Nanobody mutations against a biotin/lipoyl-containing protein from Bacteroidota

Target sequence: MVLSDNYDLLVERLGLSVNVEAATNEVTAPMPGLILEVLVEVGQEVTGGTPLLVLEAMKMENVLKADGEGTVKAIRVSKGDAVDKRQLLIEME

Starting nanobody (VHH), numbered sequentially like the target: DVQLQESGGGLVQAGGSLRLSCAASGSIFSFDLTGWWRQAPGKEREFVARIDNNGGTTLADSVKGRFTISIDSAENTLALQMNRLKPEDTAVYYCFAITDVRYWGQGTQVTVSS

Co-folded model of the target and the binder:
């Protein structure tokens, strides 16, 4: 069976299922914009609704919040960065 | 819509103290974060202090040990106690509050003379 057919898609989905679990710990930009402030630090514990960062888009200062409990593993952006839709901003664990 | 109003600014001599207040439309406890930024003439706006709704505080290094941020539940206001003021603390001080967006007040002038 060639790996480039339905079996490849199933293997990729199983790998993506594992990566999706890790990726569900990712905070991404919902729209293009400018990072105005990062409100958390690496190692900080958060809960659902905790403000994570401020993104300027559409002439508003939008606040991105944690979806649930977690700890900030890595911050991939800094104040002043322009970001694209779906760009990784913060990794959670 | 959120409205924020700062008060308590003014002229003070170096080494002196001021207490800033920020009143919000509605309950101050309805925000996830509240705090202060300042902007000196010719400079970019800079962070001063913030407090979350659990009482956790963060202060800029330049003001630690001199400034205290708190929520006055009886007055329904955010407060910034500023002690041992220096001329470099001269700025317009802005209150902010965070929900799904960040809101700003119009600012209050603090001038510290030598």

All structures here were computed, and every statement about binding came from a prediction rather than a measurement.

Mutant 1. Applied to the starting nanobody, which served as the first template, Arg102 to Lys was predicted to be highly detrimental to binding. Arg102, in CDR3, had formed salt bridges with the target's Glu37 and Glu61, packed against Val54 and Glu61, and shared a backbone hydrogen bond with Glu61. The lysine mutant could not be placed reliably on the target. Lysine kept the charge, so the site probably depended on arginine's broad guanidinium group, which can engage two carboxylates at once.

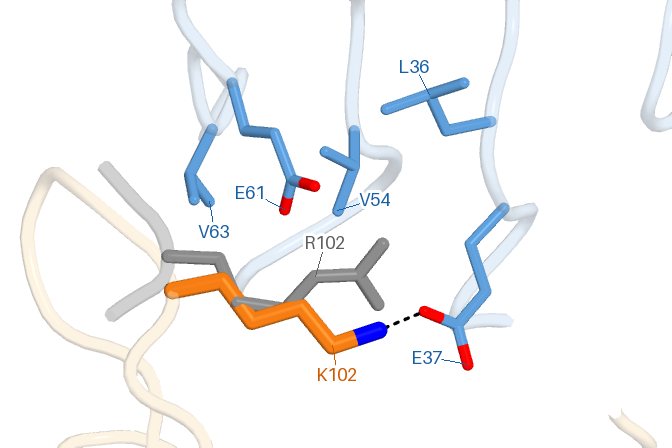
Arg102 to Lys, with the old side chain in gray, the new one in orange, and target residues including Glu37, Val54 and Glu61 in blue. Throughout, dashed lines are the polar contacts of just the one model drawn; the text goes by what most predictions agree on, which may be fewer bonds.

Mutant 2. Following Asp32 to Tyr in CDR1, the modelled complex showed essentially unchanged binding. The aspartate had rested on the target's Pro51 and formed a salt bridge with Lys65. Tyrosine gave up that bridge but lay against Gly49, Pro51 and Lys65, while the binder's Thr99 lost its backbone hydrogen bond to Lys65. The broader packing may have offset the lost polar contacts. The template kept Asp32.

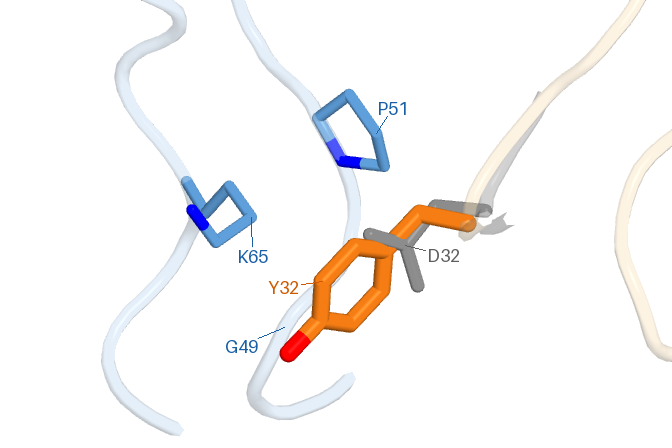
Asp32 to Tyr, with target residues Gly49, Pro51 and Lys65.

Mutant 3. For the Ile98 to Gln variant, the predicted affinity declined sharply. This CDR3 isoleucine had sat against the target's Pro51 and Val63, and with glutamine no dependable binding pose emerged. A polar amide was probably a poor match for that nonpolar patch, which offered little to replace its hydrogen bonds with water.

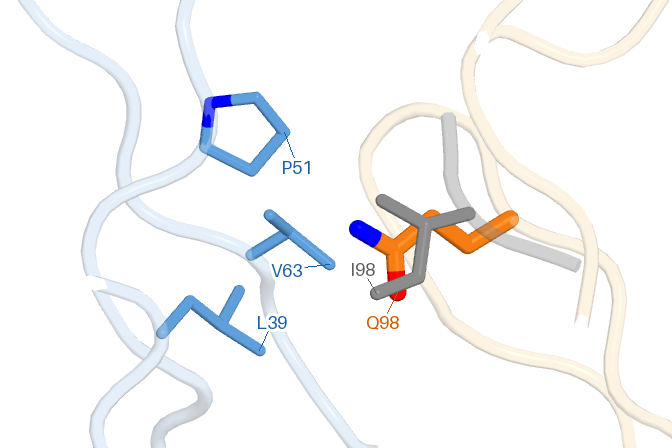
Ile98 to Gln, with target residues Leu39, Pro51 and Val63.

Mutant 4. The expected effect of Val101 to Ile on affinity was negligible. Valine, in CDR3, had packed against the target's Glu61, whereas isoleucine only grazed Glu61, Asn62 and Val63. Another branched, nonpolar residue seemed to be tolerated, but its extra carbon found no close fit, and the template kept valine.

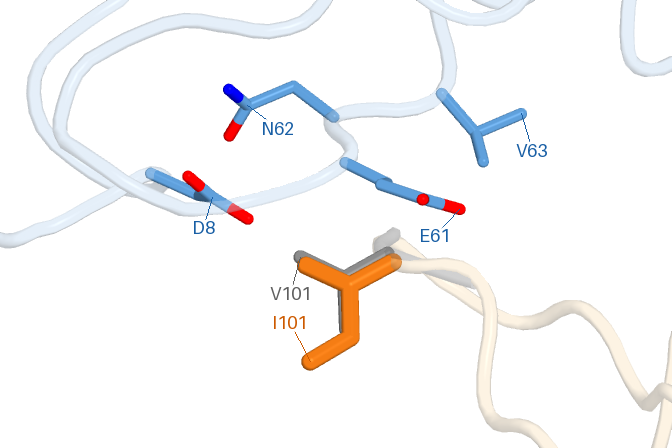
Val101 to Ile, with target residues Asp8, Glu61, Asn62 and Val63.

Mutant 5. Adding Thr99 to Gly to the binder was predicted to make binding tighter. Both residues made the same hydrogen bond from the CDR3 backbone to the target's Lys65, so the contacts did not explain the gain. Threonine's side chain may have been a liability at a position that worked through its main chain. This mutant became the template.

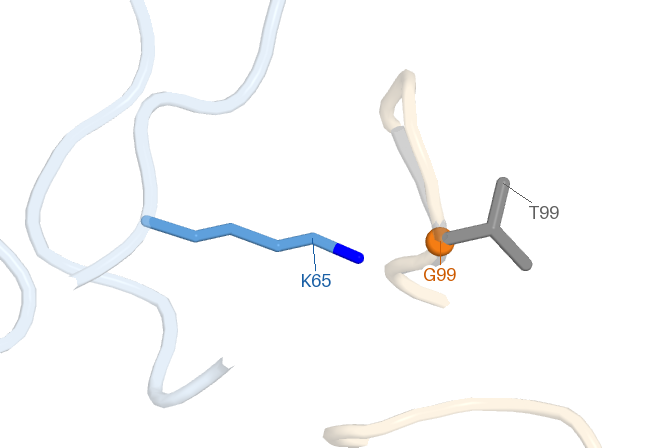
Thr99 to Gly, with target residue Lys65.

Mutant 6. With Asp100 to His in CDR3, computed binding went down relative to the new template. Histidine preserved the backbone hydrogen bond to the backbone of the target's Val63, but lost aspartate's salt bridge with Lys65. Elsewhere, the binder's framework Trp37 gained contact with the target's Glu37, and its Arg50 with Leu39. That packing apparently did not make up for the missing negative charge.

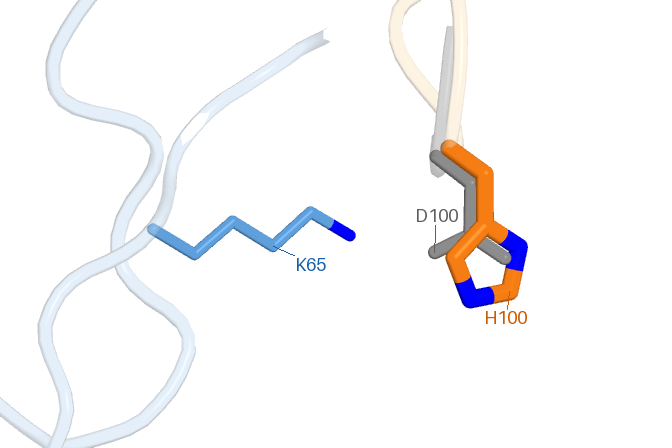
Asp100 to His, with target residue Lys65.

Mutant 7. Asp32 to Phe was predicted to be strongly detrimental to binding the target. The salt bridge to the target's Lys65 disappeared, and the ring settled on Thr50 and Pro51. Unlike tyrosine, phenylalanine had no hydroxyl and did not pack on Lys65, which may explain why it fared worse. The two were tested on different templates, however, so the hydroxyl's role remained uncertain.

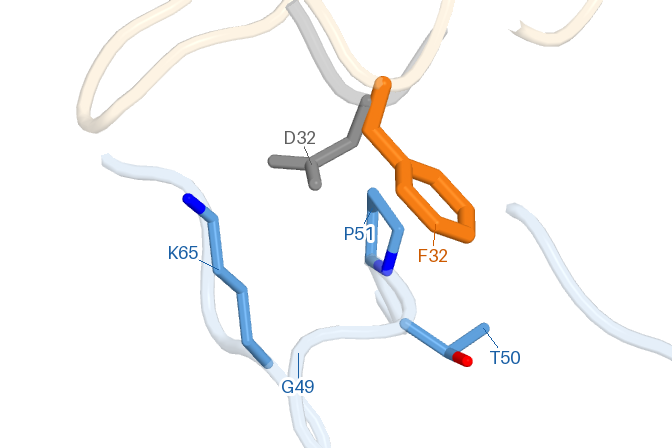
Asp32 to Phe, with target residues Gly49, Thr50, Pro51 and Lys65.

Mutant 8. Following Arg50 to Thr in CDR2, the complex showed severely impaired binding in the prediction. Arginine had formed a salt bridge with the target's Glu37 and a hydrogen bond to the backbone of Leu39. The mutant had no well-defined position on the target. Threonine, short and uncharged, presumably could not reproduce either interaction.

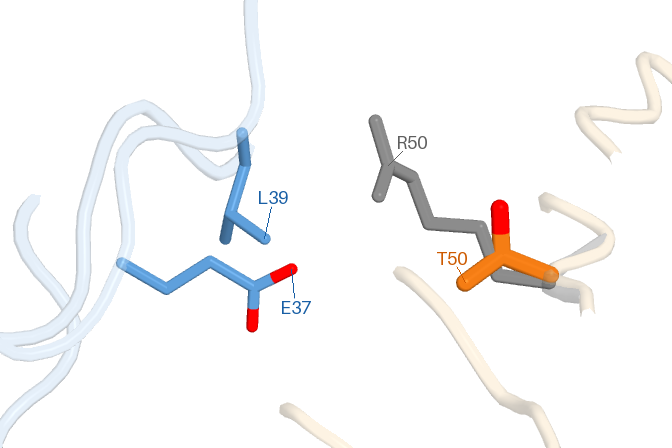
Arg50 to Thr, with the mutant overlaid on the template's pose beside target residues Glu37 and Leu39.

Mutant 9. For the Gly99 to Leu variant, the computed affinity held steady. The backbone hydrogen bond to the target's Lys65 persisted, and leucine added no contact of its own. Since a bulky residue did about as well as glycine, the earlier gain over threonine was unlikely to have come simply from making room. Gly99 stayed in the template.

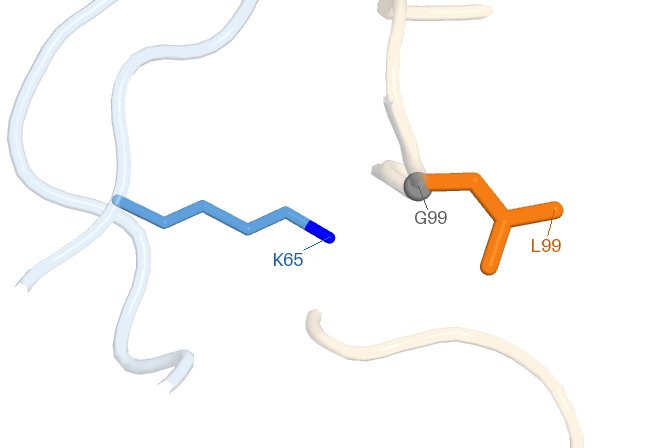
Gly99 to Leu, with target residue Lys65.

Mutant 10. The predicted effect of Arg102 to Ser on affinity was very unfavorable. Serine lacked the charge to pair with the target's Glu37 and Glu61 and the length to lie against Val54, and no credible pose was obtained. Together with the lysine result, this suggested that arginine's charge and shape were both needed.

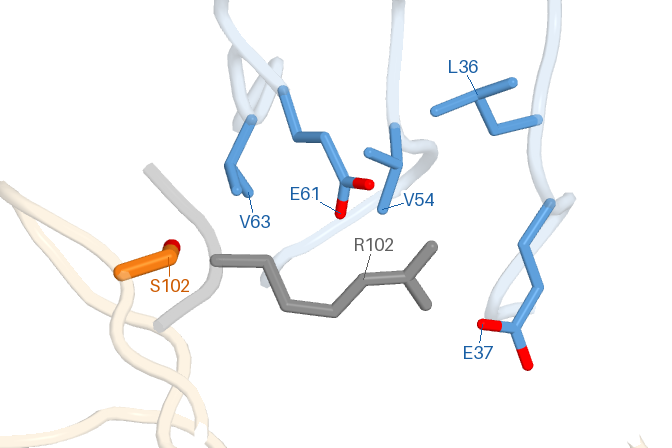
Arg102 to Ser, with the mutant overlaid on the template's pose near target residues Glu37, Val54 and Glu61.

Mutant 11. Introducing Asp100 to Val was expected to make binding much weaker. The nanobody shifted on the target: in place of aspartate's links to Val63 and Lys65, valine packed on Met60 and made a backbone hydrogen bond with Glu61. The binder's Asp32 moved from Pro51 onto Val63 and Lys65, and its Ile98 also left Pro51. Its Arg50 gained packing on Leu39 but lost the salt bridge with Glu37. Aspartate's pairing with Lys65 had probably helped hold CDR3 in register, although histidine had lost it without such a shift, so valine's branched, nonpolar shape may also have contributed.

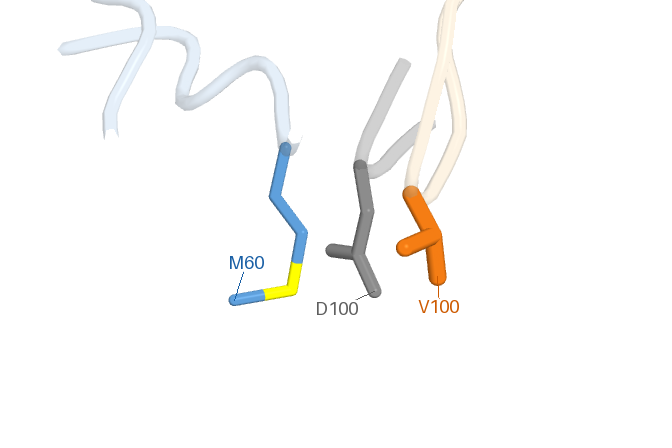
Asp100 to Val, with the template overlaid on the mutant's pose near target residue Met60.

Mutant 12. Gly99 to Ala left predicted binding level with the template. Alanine kept the backbone hydrogen bond to the target's Lys65, and the binder's Trp37 picked up contact with the target's Glu37 to no evident benefit. Glycine, alanine and leucine thus looked interchangeable, hinting that threonine's hydroxyl or its branching next to the backbone had been the drawback. Glycine was retained.

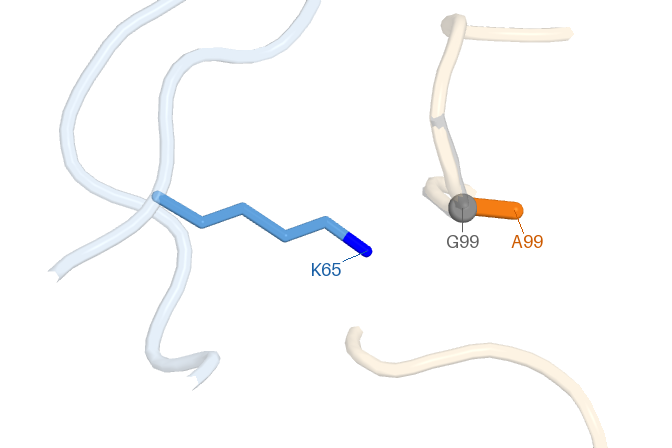
Gly99 to Ala, with target residue Lys65.

Mutant 13. Applied to this binder, Arg50 to Ile was predicted to be very damaging to binding. As with threonine, the complex could not be modelled with confidence. Isoleucine might have seemed a fair neighbor for the target's Leu39, but arginine's hydrogen bond had been to that residue's backbone. A hydrocarbon side chain could supply neither this bond nor the salt bridge to Glu37, which likely accounted for the loss.

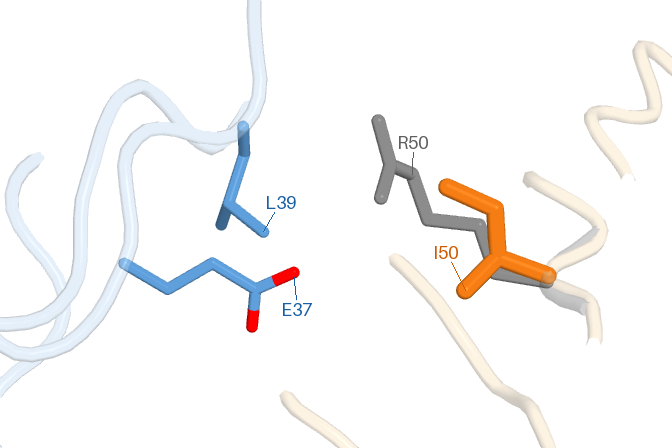
Arg50 to Ile, with the mutant overlaid on the template's pose beside target residues Glu37 and Leu39.

Mutant 14. Following Val101 to Ser, modelled binding was greatly impaired. Valine had packed against the target's Glu61, and the serine mutant yielded no trustworthy pose. That single contact hardly explained so large a drop. Given that isoleucine had been tolerated, a branched nonpolar side chain may also have supported the CDR3 shape that presented Asp100 and Arg102 to the target.

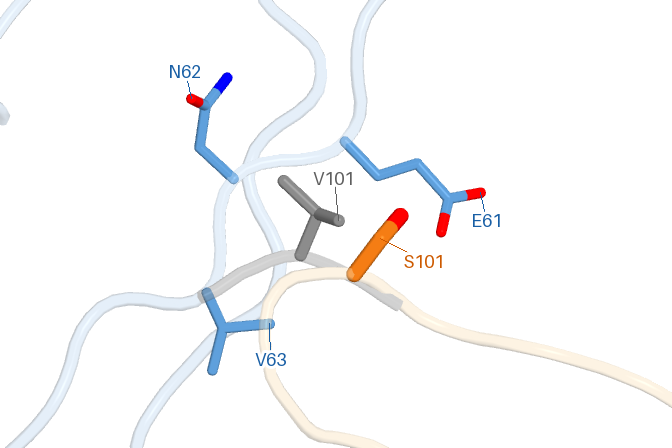
Val101 to Ser, with target residues Glu61, Asn62 and Val63.

Mutant 15. For the Leu33 to Ile variant, the predicted affinity barely moved. Both side chains at this CDR1 position rested on the target's Pro51. The two isomers offer similar nonpolar bulk, which seemed sufficient for contact with the proline ring. The template kept leucine.

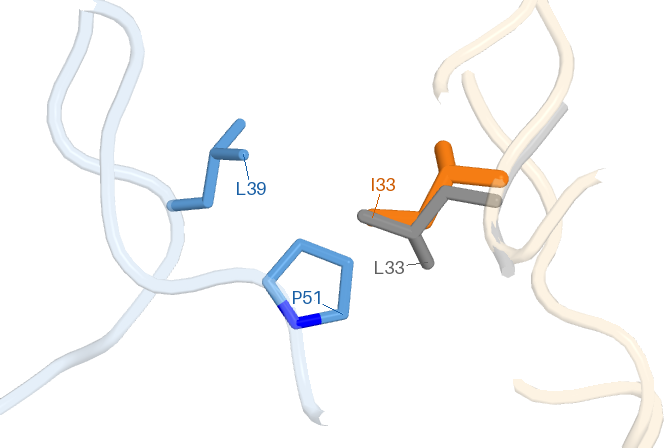
Leu33 to Ile, with target residues Leu39 and Pro51.

Mutant 16. The computed effect of Asp32 to Gly on affinity was detrimental. Without a side chain, the position lost both its packing on the target's Pro51 and its salt bridge with Lys65, and made no lasting contact. The binder's Arg50 also lost its hydrogen bond to the Leu39 backbone. Across the residues tried, position 32 appeared to do best when it engaged Lys65, whether by charge or by packing.

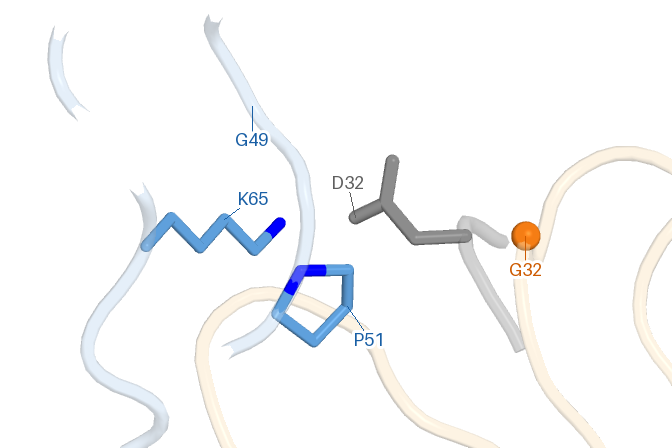
Asp32 to Gly, with target residues Gly49, Pro51 and Lys65.

Mutant 17. Adding Leu33 to Val to the binder was expected to make binding weaker. Valine still packed on the target's Pro51, so no lost contact accounted for the decline. Being one carbon smaller than leucine or isoleucine, it may have filled the space less completely.

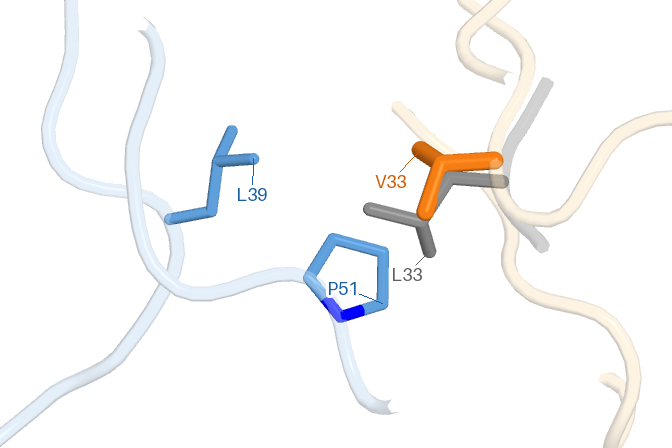
Leu33 to Val, with target residues Leu39 and Pro51.

Mutant 18. With Ile98 to Met, predicted binding went up against the template. Isoleucine had packed on the target's Leu39, Pro51 and Val63. Methionine kept Leu39 and Val63 but exchanged Pro51 for Val54. Its longer, flexible side chain probably fitted further into the hydrophobic patch, without the polarity that glutamine had brought. The mutation was carried forward into the template alongside Gly99.

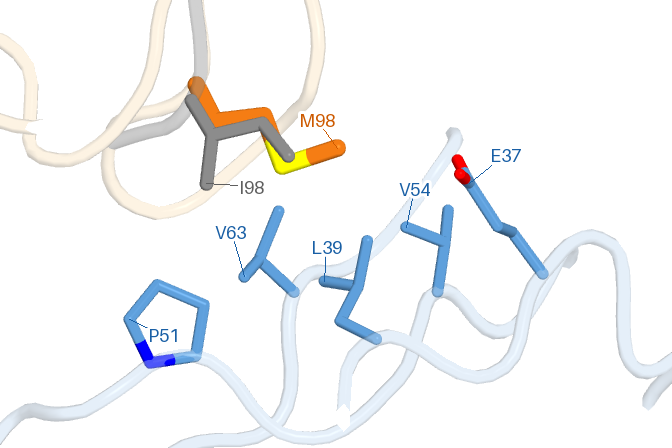
Ile98 to Met, with target residues including Leu39, Pro51, Val54 and Val63.

Mutant 19. Arg50 to Lys was predicted to be detrimental to binding. Lysine held no consistent contact with the target, losing both the Glu37 salt bridge and the hydrogen bond to the Leu39 backbone, and the binder's Val101 came away from Glu61. The penalty was milder than for threonine or isoleucine, though on a different template. Positive charge alone seemed insufficient, probably because only arginine had the reach and hydrogen-bond donors to serve both partners.

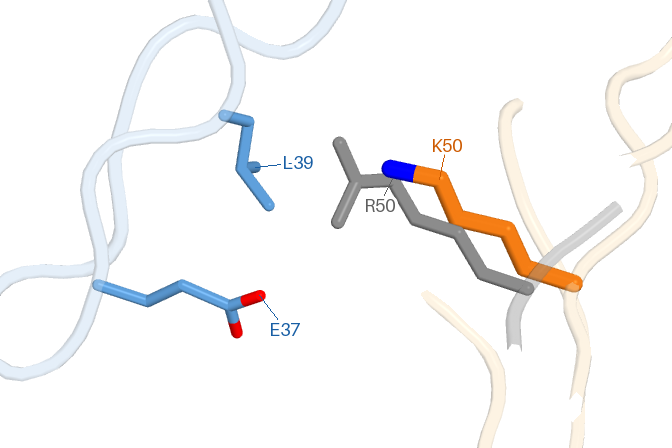
Arg50 to Lys, with target residues Glu37 and Leu39.

The best design overall was mutant 18, which combined Thr99 to Gly with Ile98 to Met. It was predicted to bind far better than the starting nanobody, with moderate confidence in the modelled interface.

Final sequence: DVQLQESGGGLVQAGGSLRLSCAASGSIFSFDLTGWWRQAPGKEREFVARIDNNGGTTLADSVKGRFTISIDSAENTLALQMNRLKPEDTAVYYCFAMGDVRYWGQGTQVTVSS

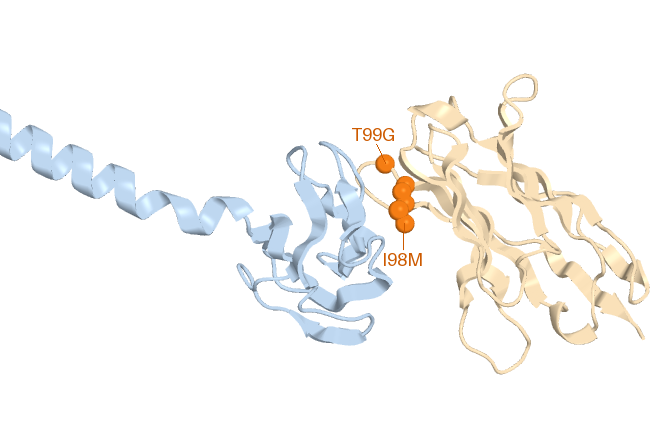
The whole final complex, with the target in pale blue, the binder in pale orange and the changes at positions 98 and 99 as orange spheres.

Against this target, the predictions favored arginine at binder positions 50 and 102. Arg102 paired with the target's Glu37 and Glu61, while Arg50 joined Glu37 and the backbone of Leu39. Every replacement tried at either position, even lysine, lowered predicted binding. The binder's framework Trp104 also hydrogen-bonded to Glu61 but was never varied. The target's Lys65 was well served by the binder's Asp100 and Asp32. Tyrosine was a workable alternative at 32, whereas phenylalanine or glycine there, and histidine or valine at 100, were disfavored.

Among the nonpolar contacts, the predictions favored methionine at binder position 98, against the target's Leu39, Val54 and Val63. They also favored leucine or isoleucine at 33, on Pro51, and valine or isoleucine at 101, beside Glu61. The polar residues tried at 98 and 101 and the smaller valine at 33 were choices to avoid. Position 99 contributed through its backbone hydrogen bond to Lys65, and there glycine, alanine or leucine appeared preferable to threonine.